Biochemist: A phenylalanine juts from a helix of our target, a threonine aldolase sequence from Hyphomicrobiales, with other aromatic residues nearby.
The target is: MIFSSDNWSGAAQFDAYFAGDLWLNLARHANAMAAHLAEGITASKTSRLAWQADTNEVFAILKKDVAAKLRQRGAIFYDWPVPQDLDGSLAPDEGLHRLVTSFATRADDVDLFVSAC
The starting minibinder is: GLNMRIFKSKKDKEKLKKLLMSSKDQSVVIKKDKYGVIILYFDPKGPNQFQPLFFSENPDISIEEAYKIAKKKKKKYGINEDPEIYLLDQQ

Here is the predicted structure of the unmutated complex.
């Protein structure tokens, strides 16, 4: 959930994935939005991927001021501990972040996120 | 053997839902039905409680294979604990 517009309760998310035959479409959409987000971050001036996206999760290296601006715009995402594989590859003003898309994430939400990167 | 809890009936689906909504622990949920398999990561404390780790439109993926995939996906994302794994088998 990279913006509040996709803030669904856990019960509603359960019902969406488990209530019927549409779960494949919901999963495809969540992953498609993550791919769109990863493409935008890769093309950005200040931000980059920590590794290739392959689910509805995107691991991005953001500058602290970029992350603060995104949260001020209402983005919700994780601070993530830096694994040994990346030890020493981040600048002191950078952090690793886990960005999550959902079946409810819109392309406009992705574009808004990327616009600050 | 496989270390997971198996749910099969419509009543079991509602039981699983209640169990997850009251849980404070992360888990992995595998749904297998006649259309295929989806593996979901459940994080009760995260902003997005259900995250699709893997899906396939191949209904012939075995329970054992789905379990192995779930274990590998959890490791890839730096989750070092051995979380509960639930299977909803709706074939």
């Amino acid at each position: 959930m990279i913006f509040s517009s996709d803030n669904w309760s856990g019960a509603a998310q359960f019902d969406a994935y488990f209530a019927g035959d549409l779960w494949l479409n919901l999963a495809r959409h969540a992953n498609a939005m993550a791919a769109h987000l990863a493409e935008g971050i890769t093309a950005s001036k200040t931000s980059r991927l920590a590794w290739q996206a392959d689910t509805n999760e995107v691991f991005a290296i953001l500058k602290k001021d970029v992350a603060a601006k995104l949260r001020q715009r209402g983005a919700i995402f994780y601070d993530w501990p830096v694994p040994q594989d990346l030890d020493g590859s981040l600048a002191p003003d950078e952090g690793l972040h886990r960005l999550v898309t959902s079946f409810a994430t819109r392309a406009d939400d992705v574009d808004l996120f990327v616009s600050a990167c | 053997g496989l270390n997971m809890r198996i749910f099969k009936s419509k009543k079991d689906k509602e039981k699983l839902k209640k169990l997850l909504m009251s849980s404070k622990d992360q888990s992995v949920v595998i749904k297998k039905d006649k259309y295929g398999v989806i593996i979901l990561y459940f994080d009760p404390k995260g902003p997005n409680q259900f995250q699709p780790l893997f899906f396939s439109e191949n209904p012939d993926i075995s329970i054992e294979e789905a379990y192995k995939i779930a274990k590998k996906k959890k490791k890839k994302y730096g989750i070092n604990e051995d979380p509960e794994i639930y299977l909803l088998d709706q074939q």

Structural biologist: That is target F14, near Y17, F18 and W23. Every structure here is predicted, and every binding outcome is computed from those structures rather than measured.

Biochemist: Edits are in the binder, and the baseline is the best design so far. Would I regret ordering F55V?

Structural biologist: Not really; predicted binding is unchanged. In strand 4, phenylalanine rests against target L24, A27 and R28, while the smaller valine only grazes that helix. The ring seems dispensable.

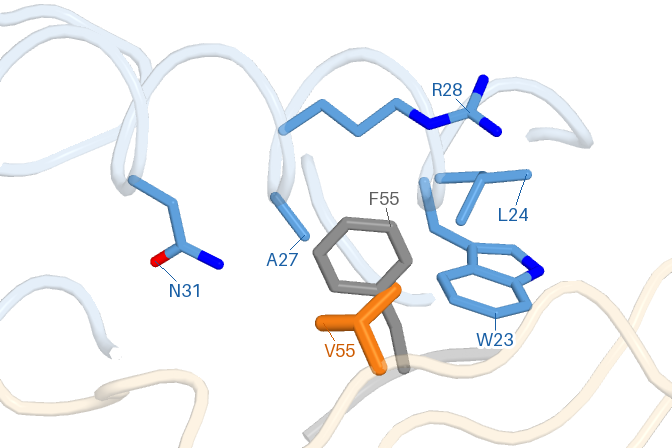
F55V beside target L24, A27 and R28, with the old side chain gray, the new orange and target residues blue. Dashes in these pictures mark polar contacts in a single prediction; the text follows the consensus of the predictions, so the two can differ.

Biochemist: If V37P were adopted, would it be worth keeping?

Structural biologist: No, predicted binding declines, and no reliable complex emerges. Valine only brushes target W23, so the likelier problem is proline, which lacks a backbone NH, disrupting strand 3.

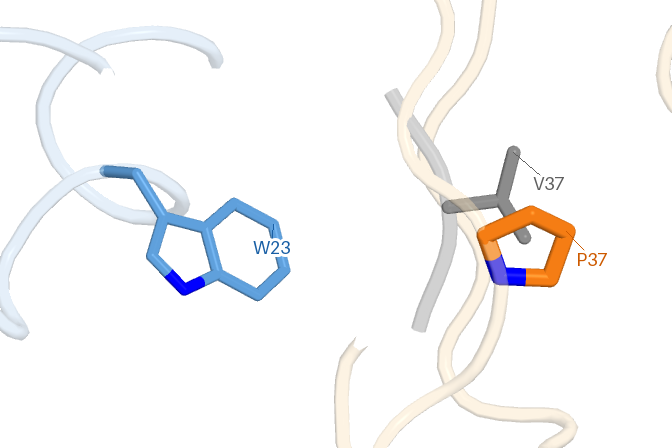
V37P near target W23.

Biochemist: How does the D43S mutant compare with the baseline?

Structural biologist: It is predicted to bind equally well. This loop aspartate hardly reaches target R98, and serine makes no lasting contact, so there seems little to lose.

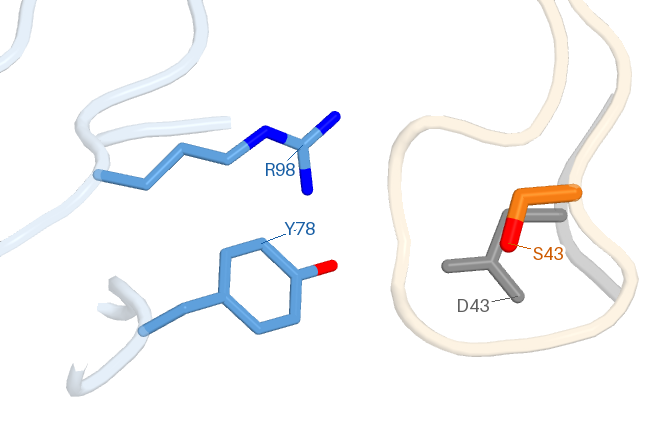
D43S with target Y78 and R98.

Biochemist: Would K17R+M21A+P47T be a stronger or weaker candidate?

Structural biologist: Neither, by prediction. In helix 1, arginine preserves lysine's salt bridge to target D15 and its packing on A11 and F14. Alanine gives up methionine's contacts with target G10 and A11, and the loop threonine leaves target Y78. Those losses are tolerated together.

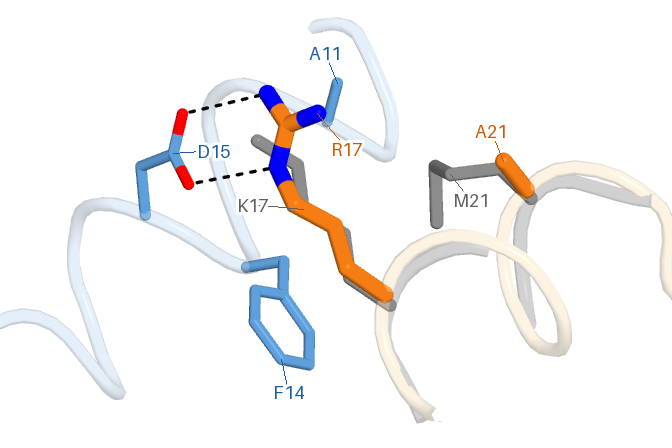
K17R+M21A with target A11, F14 and D15, the old binder overlaid on the new pose.

Biochemist: Is K17Y+K31F+D43E an order I'd regret?

Structural biologist: Probably; predicted binding worsens, with no trustworthy pose. Tyrosine cannot form K17's salt bridge. In strand 2, K31 lies against target F18 and W23 and hydrogen-bonds to the G20 backbone, a bond phenylalanine's ring cannot make. Either loss could matter, and the loop glutamate isn't cleared.

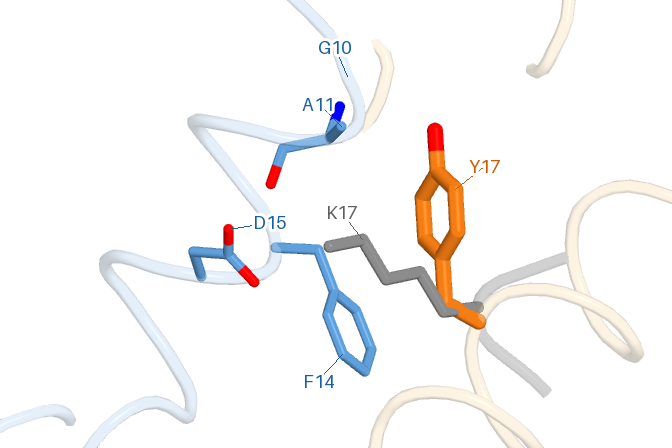
K17Y with target G10, A11, F14 and D15.

Biochemist: Would D43H+E57Q+Y77W be worth adopting?

Structural biologist: Not especially; computed binding barely changes. Histidine makes no stable contact, and glutamine turns a salt bridge with target R28 into a hydrogen bond. Tryptophan trades tyrosine's hydrogen bonds to target D54 and T55 for packing on R98. These loops appear accommodating.

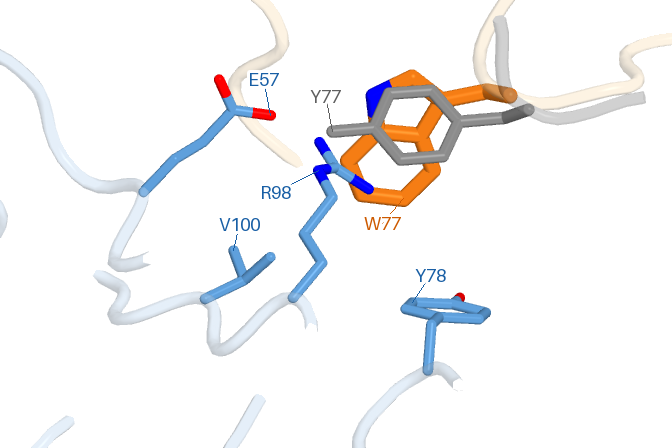
Y77W with target E57, Y78, R98 and V100, the old binder overlaid on the new pose.

Biochemist: Describe how K31D+Q51I+P52K binds against the baseline.

Structural biologist: More weakly, in a prediction that leaves its placement uncertain. Aspartate lacks K31's reach and reverses its charge. In strand 4, isoleucine cannot keep Q51's hydrogen bond to target R98, and a long, charged lysine replaces the compact proline against target A27 and N56. The effects can't be separated.

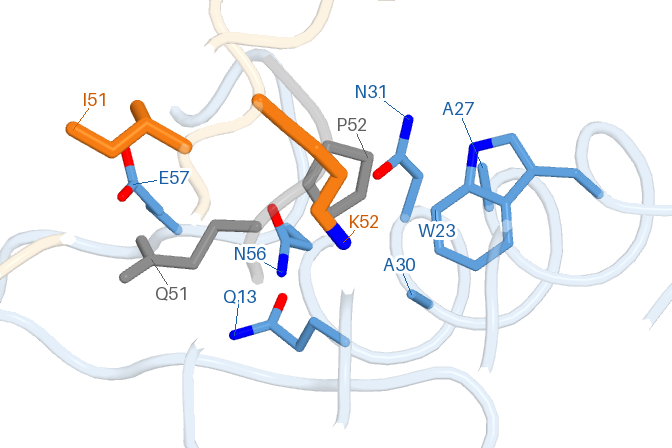
Q51I+P52K with target A27, N31, N56 and E57.

Biochemist: Is K17R+L40R+P52S stronger or weaker?

Structural biologist: Weaker, the model suggests, with no dependable pose. K17R was tolerated earlier, which points toward the others. L40, in strand 3, lies against target Y17 and F18, where arginine might bury a charge. Serine also removes proline's ring from beside target A27.

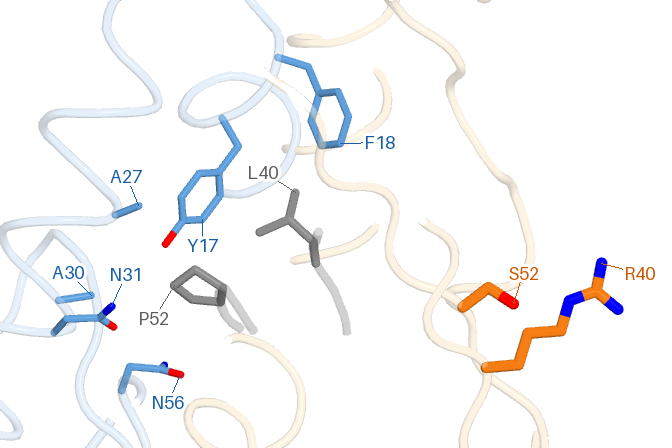
L40R+P52S with target Y17, F18, A27 and N56, the mutant overlaid on the earlier pose.

Biochemist: Would I regret F50L+Q51V+E57D?

Structural biologist: Not really; expected binding holds level. In strand 4, leucine keeps phenylalanine's contacts with target Q13 and F14 but loses Y17 and F18. Valine exchanges the hydrogen bond to target R98 for packing on target E57. Aspartate still pairs with target R28.

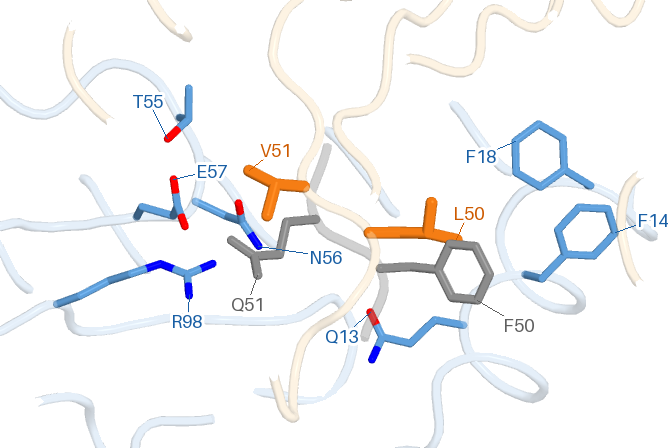
F50L+Q51V with target Q13, F14, F18, E57 and R98.

Biochemist: Would V29I+G46D+F55Y be worth keeping?

Structural biologist: Yes, predicted binding improves, making this the baseline. Isoleucine still meets target F18, and tyrosine covers the same helix as phenylalanine. Where a loop glycine skimmed target Y78, aspartate forms a salt bridge with R98. That charge pairing is a plausible cause, though not isolated; binder K74 also gains a salt bridge, with target E57.

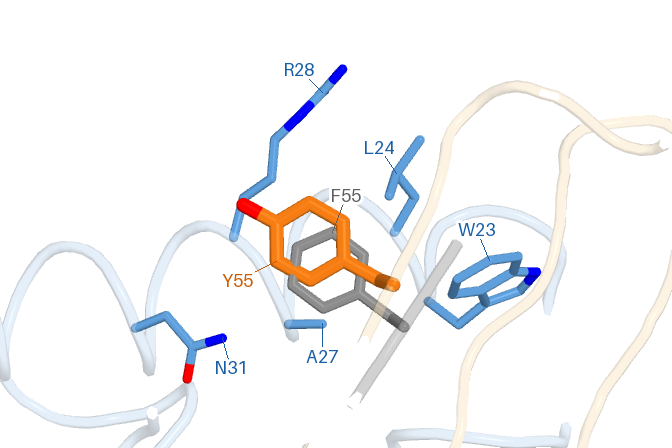
F55Y with target W23, L24, A27, R28 and N31.

Biochemist: How does K13Y+D46V+F50L compare?

Structural biologist: It is modelled to bind more weakly. In helix 1, tyrosine swaps lysine's hydrogen bond to the target F18 backbone for bonds to D15. Valine forfeits the salt bridge to target R98, and leucine loses target F18. The missing bridge may matter, but it isn't the only change.

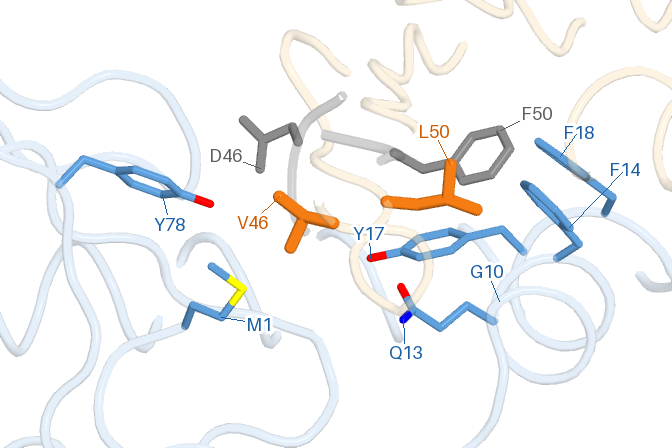
D46V+F50L with target Q13, F14, Y17, F18 and Y78.

Biochemist: Would L20E make a stronger or weaker candidate?

Structural biologist: Far weaker by prediction, with no credible complex. This helix 1 leucine sits against target F14. Glutamate presumably pushes a charge into a nonpolar contact, with nothing to repay the loss of its surrounding water.

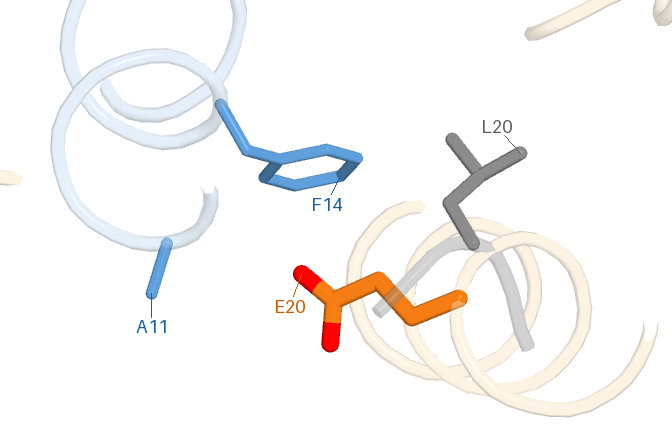
L20E with target A11 and F14, the mutant overlaid on the earlier pose.

Biochemist: Is Y55F something I'd regret?

Structural biologist: Not really; predicted binding stays put. Both rings cover target L24, A27 and R28, and phenylalanine adds N31. Binder K74's salt bridge also disappears, so neither it nor the hydroxyl seems essential to the earlier gain. The baseline retains tyrosine.

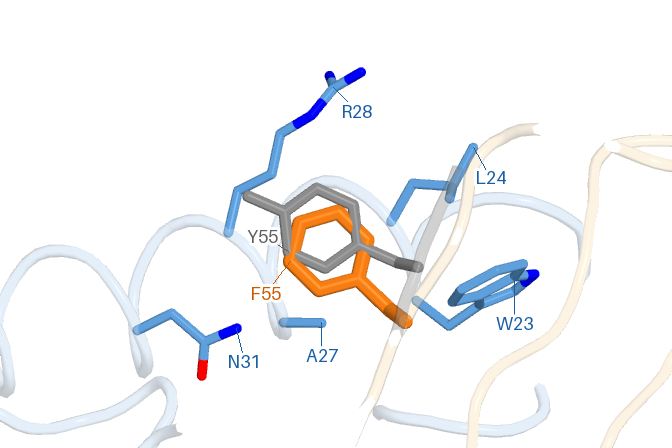
Y55F with target W23, L24, A27, R28 and N31.

Biochemist: If Q51N were adopted, should it stay?

Structural biologist: Yes, computed binding improves, and it joins the baseline. Glutamine reached target E57 and R98, whereas asparagine nestles against target N56 and hydrogen-bonds to it. The shorter amide apparently suits that partner better.

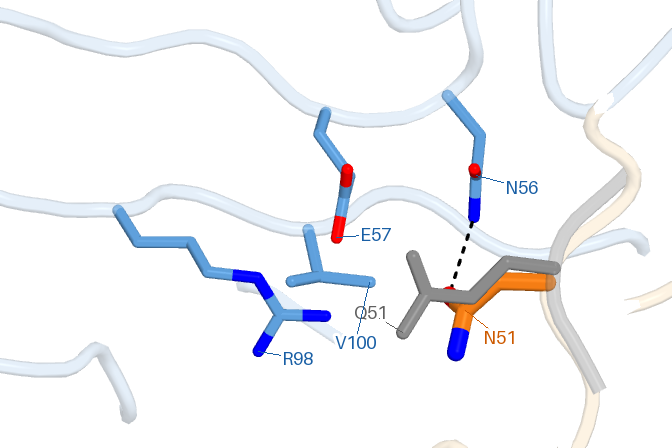
Q51N with target N56, E57, R98 and V100.

Biochemist: Describe P47F+N48L+K74R relative to that baseline.

Structural biologist: It is predicted to bind far more tightly, and becomes the baseline. Phenylalanine keeps proline's backbone hydrogen bond to target Q13, adds one to Y78, and lies against I76 and Y78. Leucine extends asparagine's contact with target V100 to S102. Arginine leaves the interface, ending lysine's pairing with target E57 and its unfavorable approach to R98. Covering nonpolar surface probably helps, though no edit is isolated.

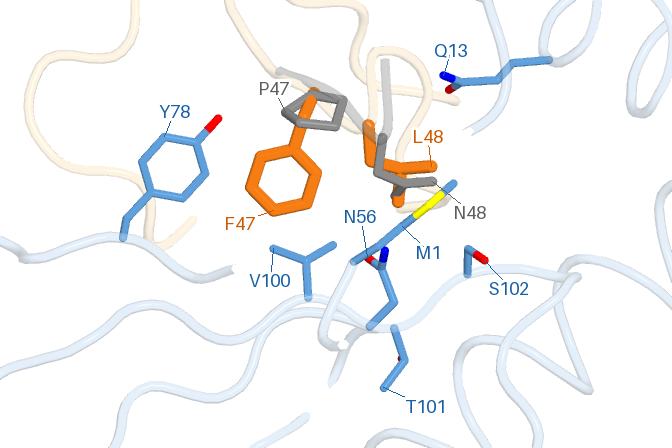
P47F+N48L with target Q13, Y78, V100 and S102.

Biochemist: Is F50W stronger or weaker?

Structural biologist: Weaker, the prediction says. Tryptophan keeps phenylalanine's contacts with target Q13, F14, Y17 and F18 and adds G10. However, binder F47 and Q49 lose their backbone hydrogen bonds to target Q13, and K31 loses its bond to target G20. The larger ring may dislodge its neighbors.

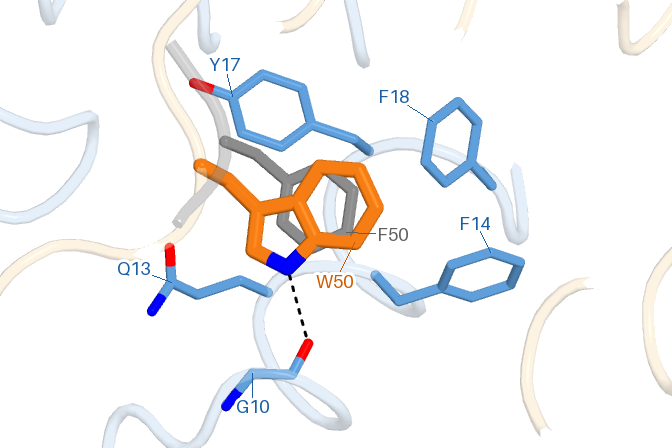
F50W with target G10, Q13, F14, Y17 and F18.

Biochemist: Would I regret ordering G36H+F50L+L53V?

Structural biologist: Probably; predicted binding is far worse, and the pose is unresolved. G36, in strand 3, just reaches target W23, and L53, in strand 4, skims target T55. Those faint contacts don't explain the drop. F50L was tolerated in one earlier combination, so histidine crowding glycine's place is one possibility.

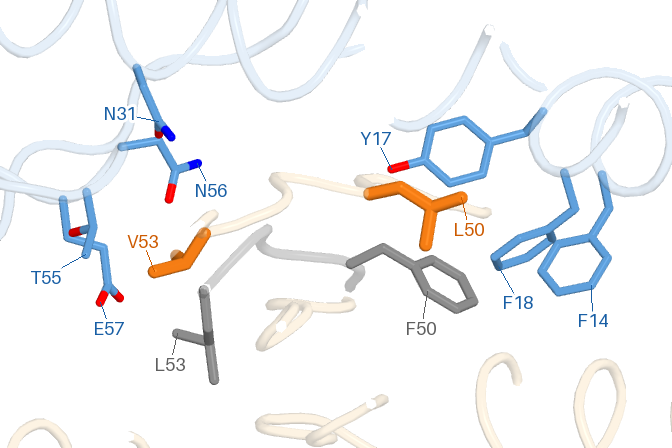
F50L+L53V with target F14, Y17, F18, T55 and N56.

Biochemist: Which design comes out best overall?

Structural biologist: The one carrying V29I+G46D+P47F+N48L+Q51N+F55Y+K74R. It is predicted to bind far better than the start, with a confidently modelled interface.
Its sequence is: GLNMRIFKSKKDKEKLKKLLMSSKDQSVIIKKDKYGVIILYFDPKDFLQFNPLFYSENPDISIEEAYKIAKKKRKKYGINEDPEIYLLDQQ

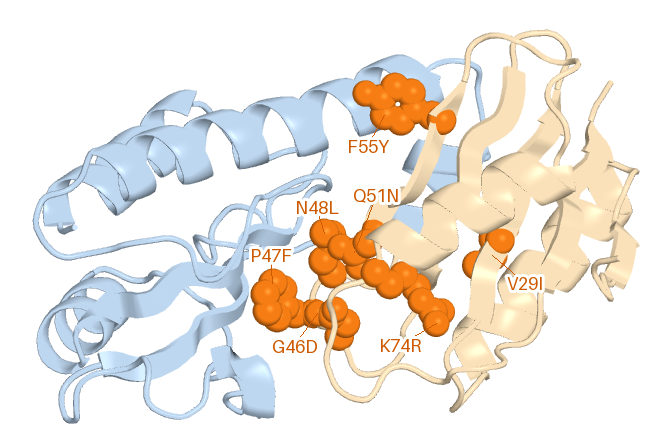
The final complex, with the target pale blue, the binder pale orange and side chains that differ from the start as orange spheres.

Biochemist: So what does this target want from a binder?

Structural biologist: The predictions favor nonpolar cover for target F14, Y17, F18 and W23, supplied by binder L16, L20, I29, I38, L40 and F50. Around it, they favor a positive side chain at binder 17 for target D15 and a short amide at 51 for target N56. In the loop, the favored combination is an acid at 46 for target R98, an aromatic at 47 for target I76 and Y78, and leucine at 48 for target V100, although their individual shares are unknown. Binder positions 43, 55 and 57 look forgiving.

The predictions argue against glutamate at binder 20, proline at 37 and tryptophan at 50. Binder K31, G36, L40 and P52 are also safer left alone, though that evidence comes only from combined edits.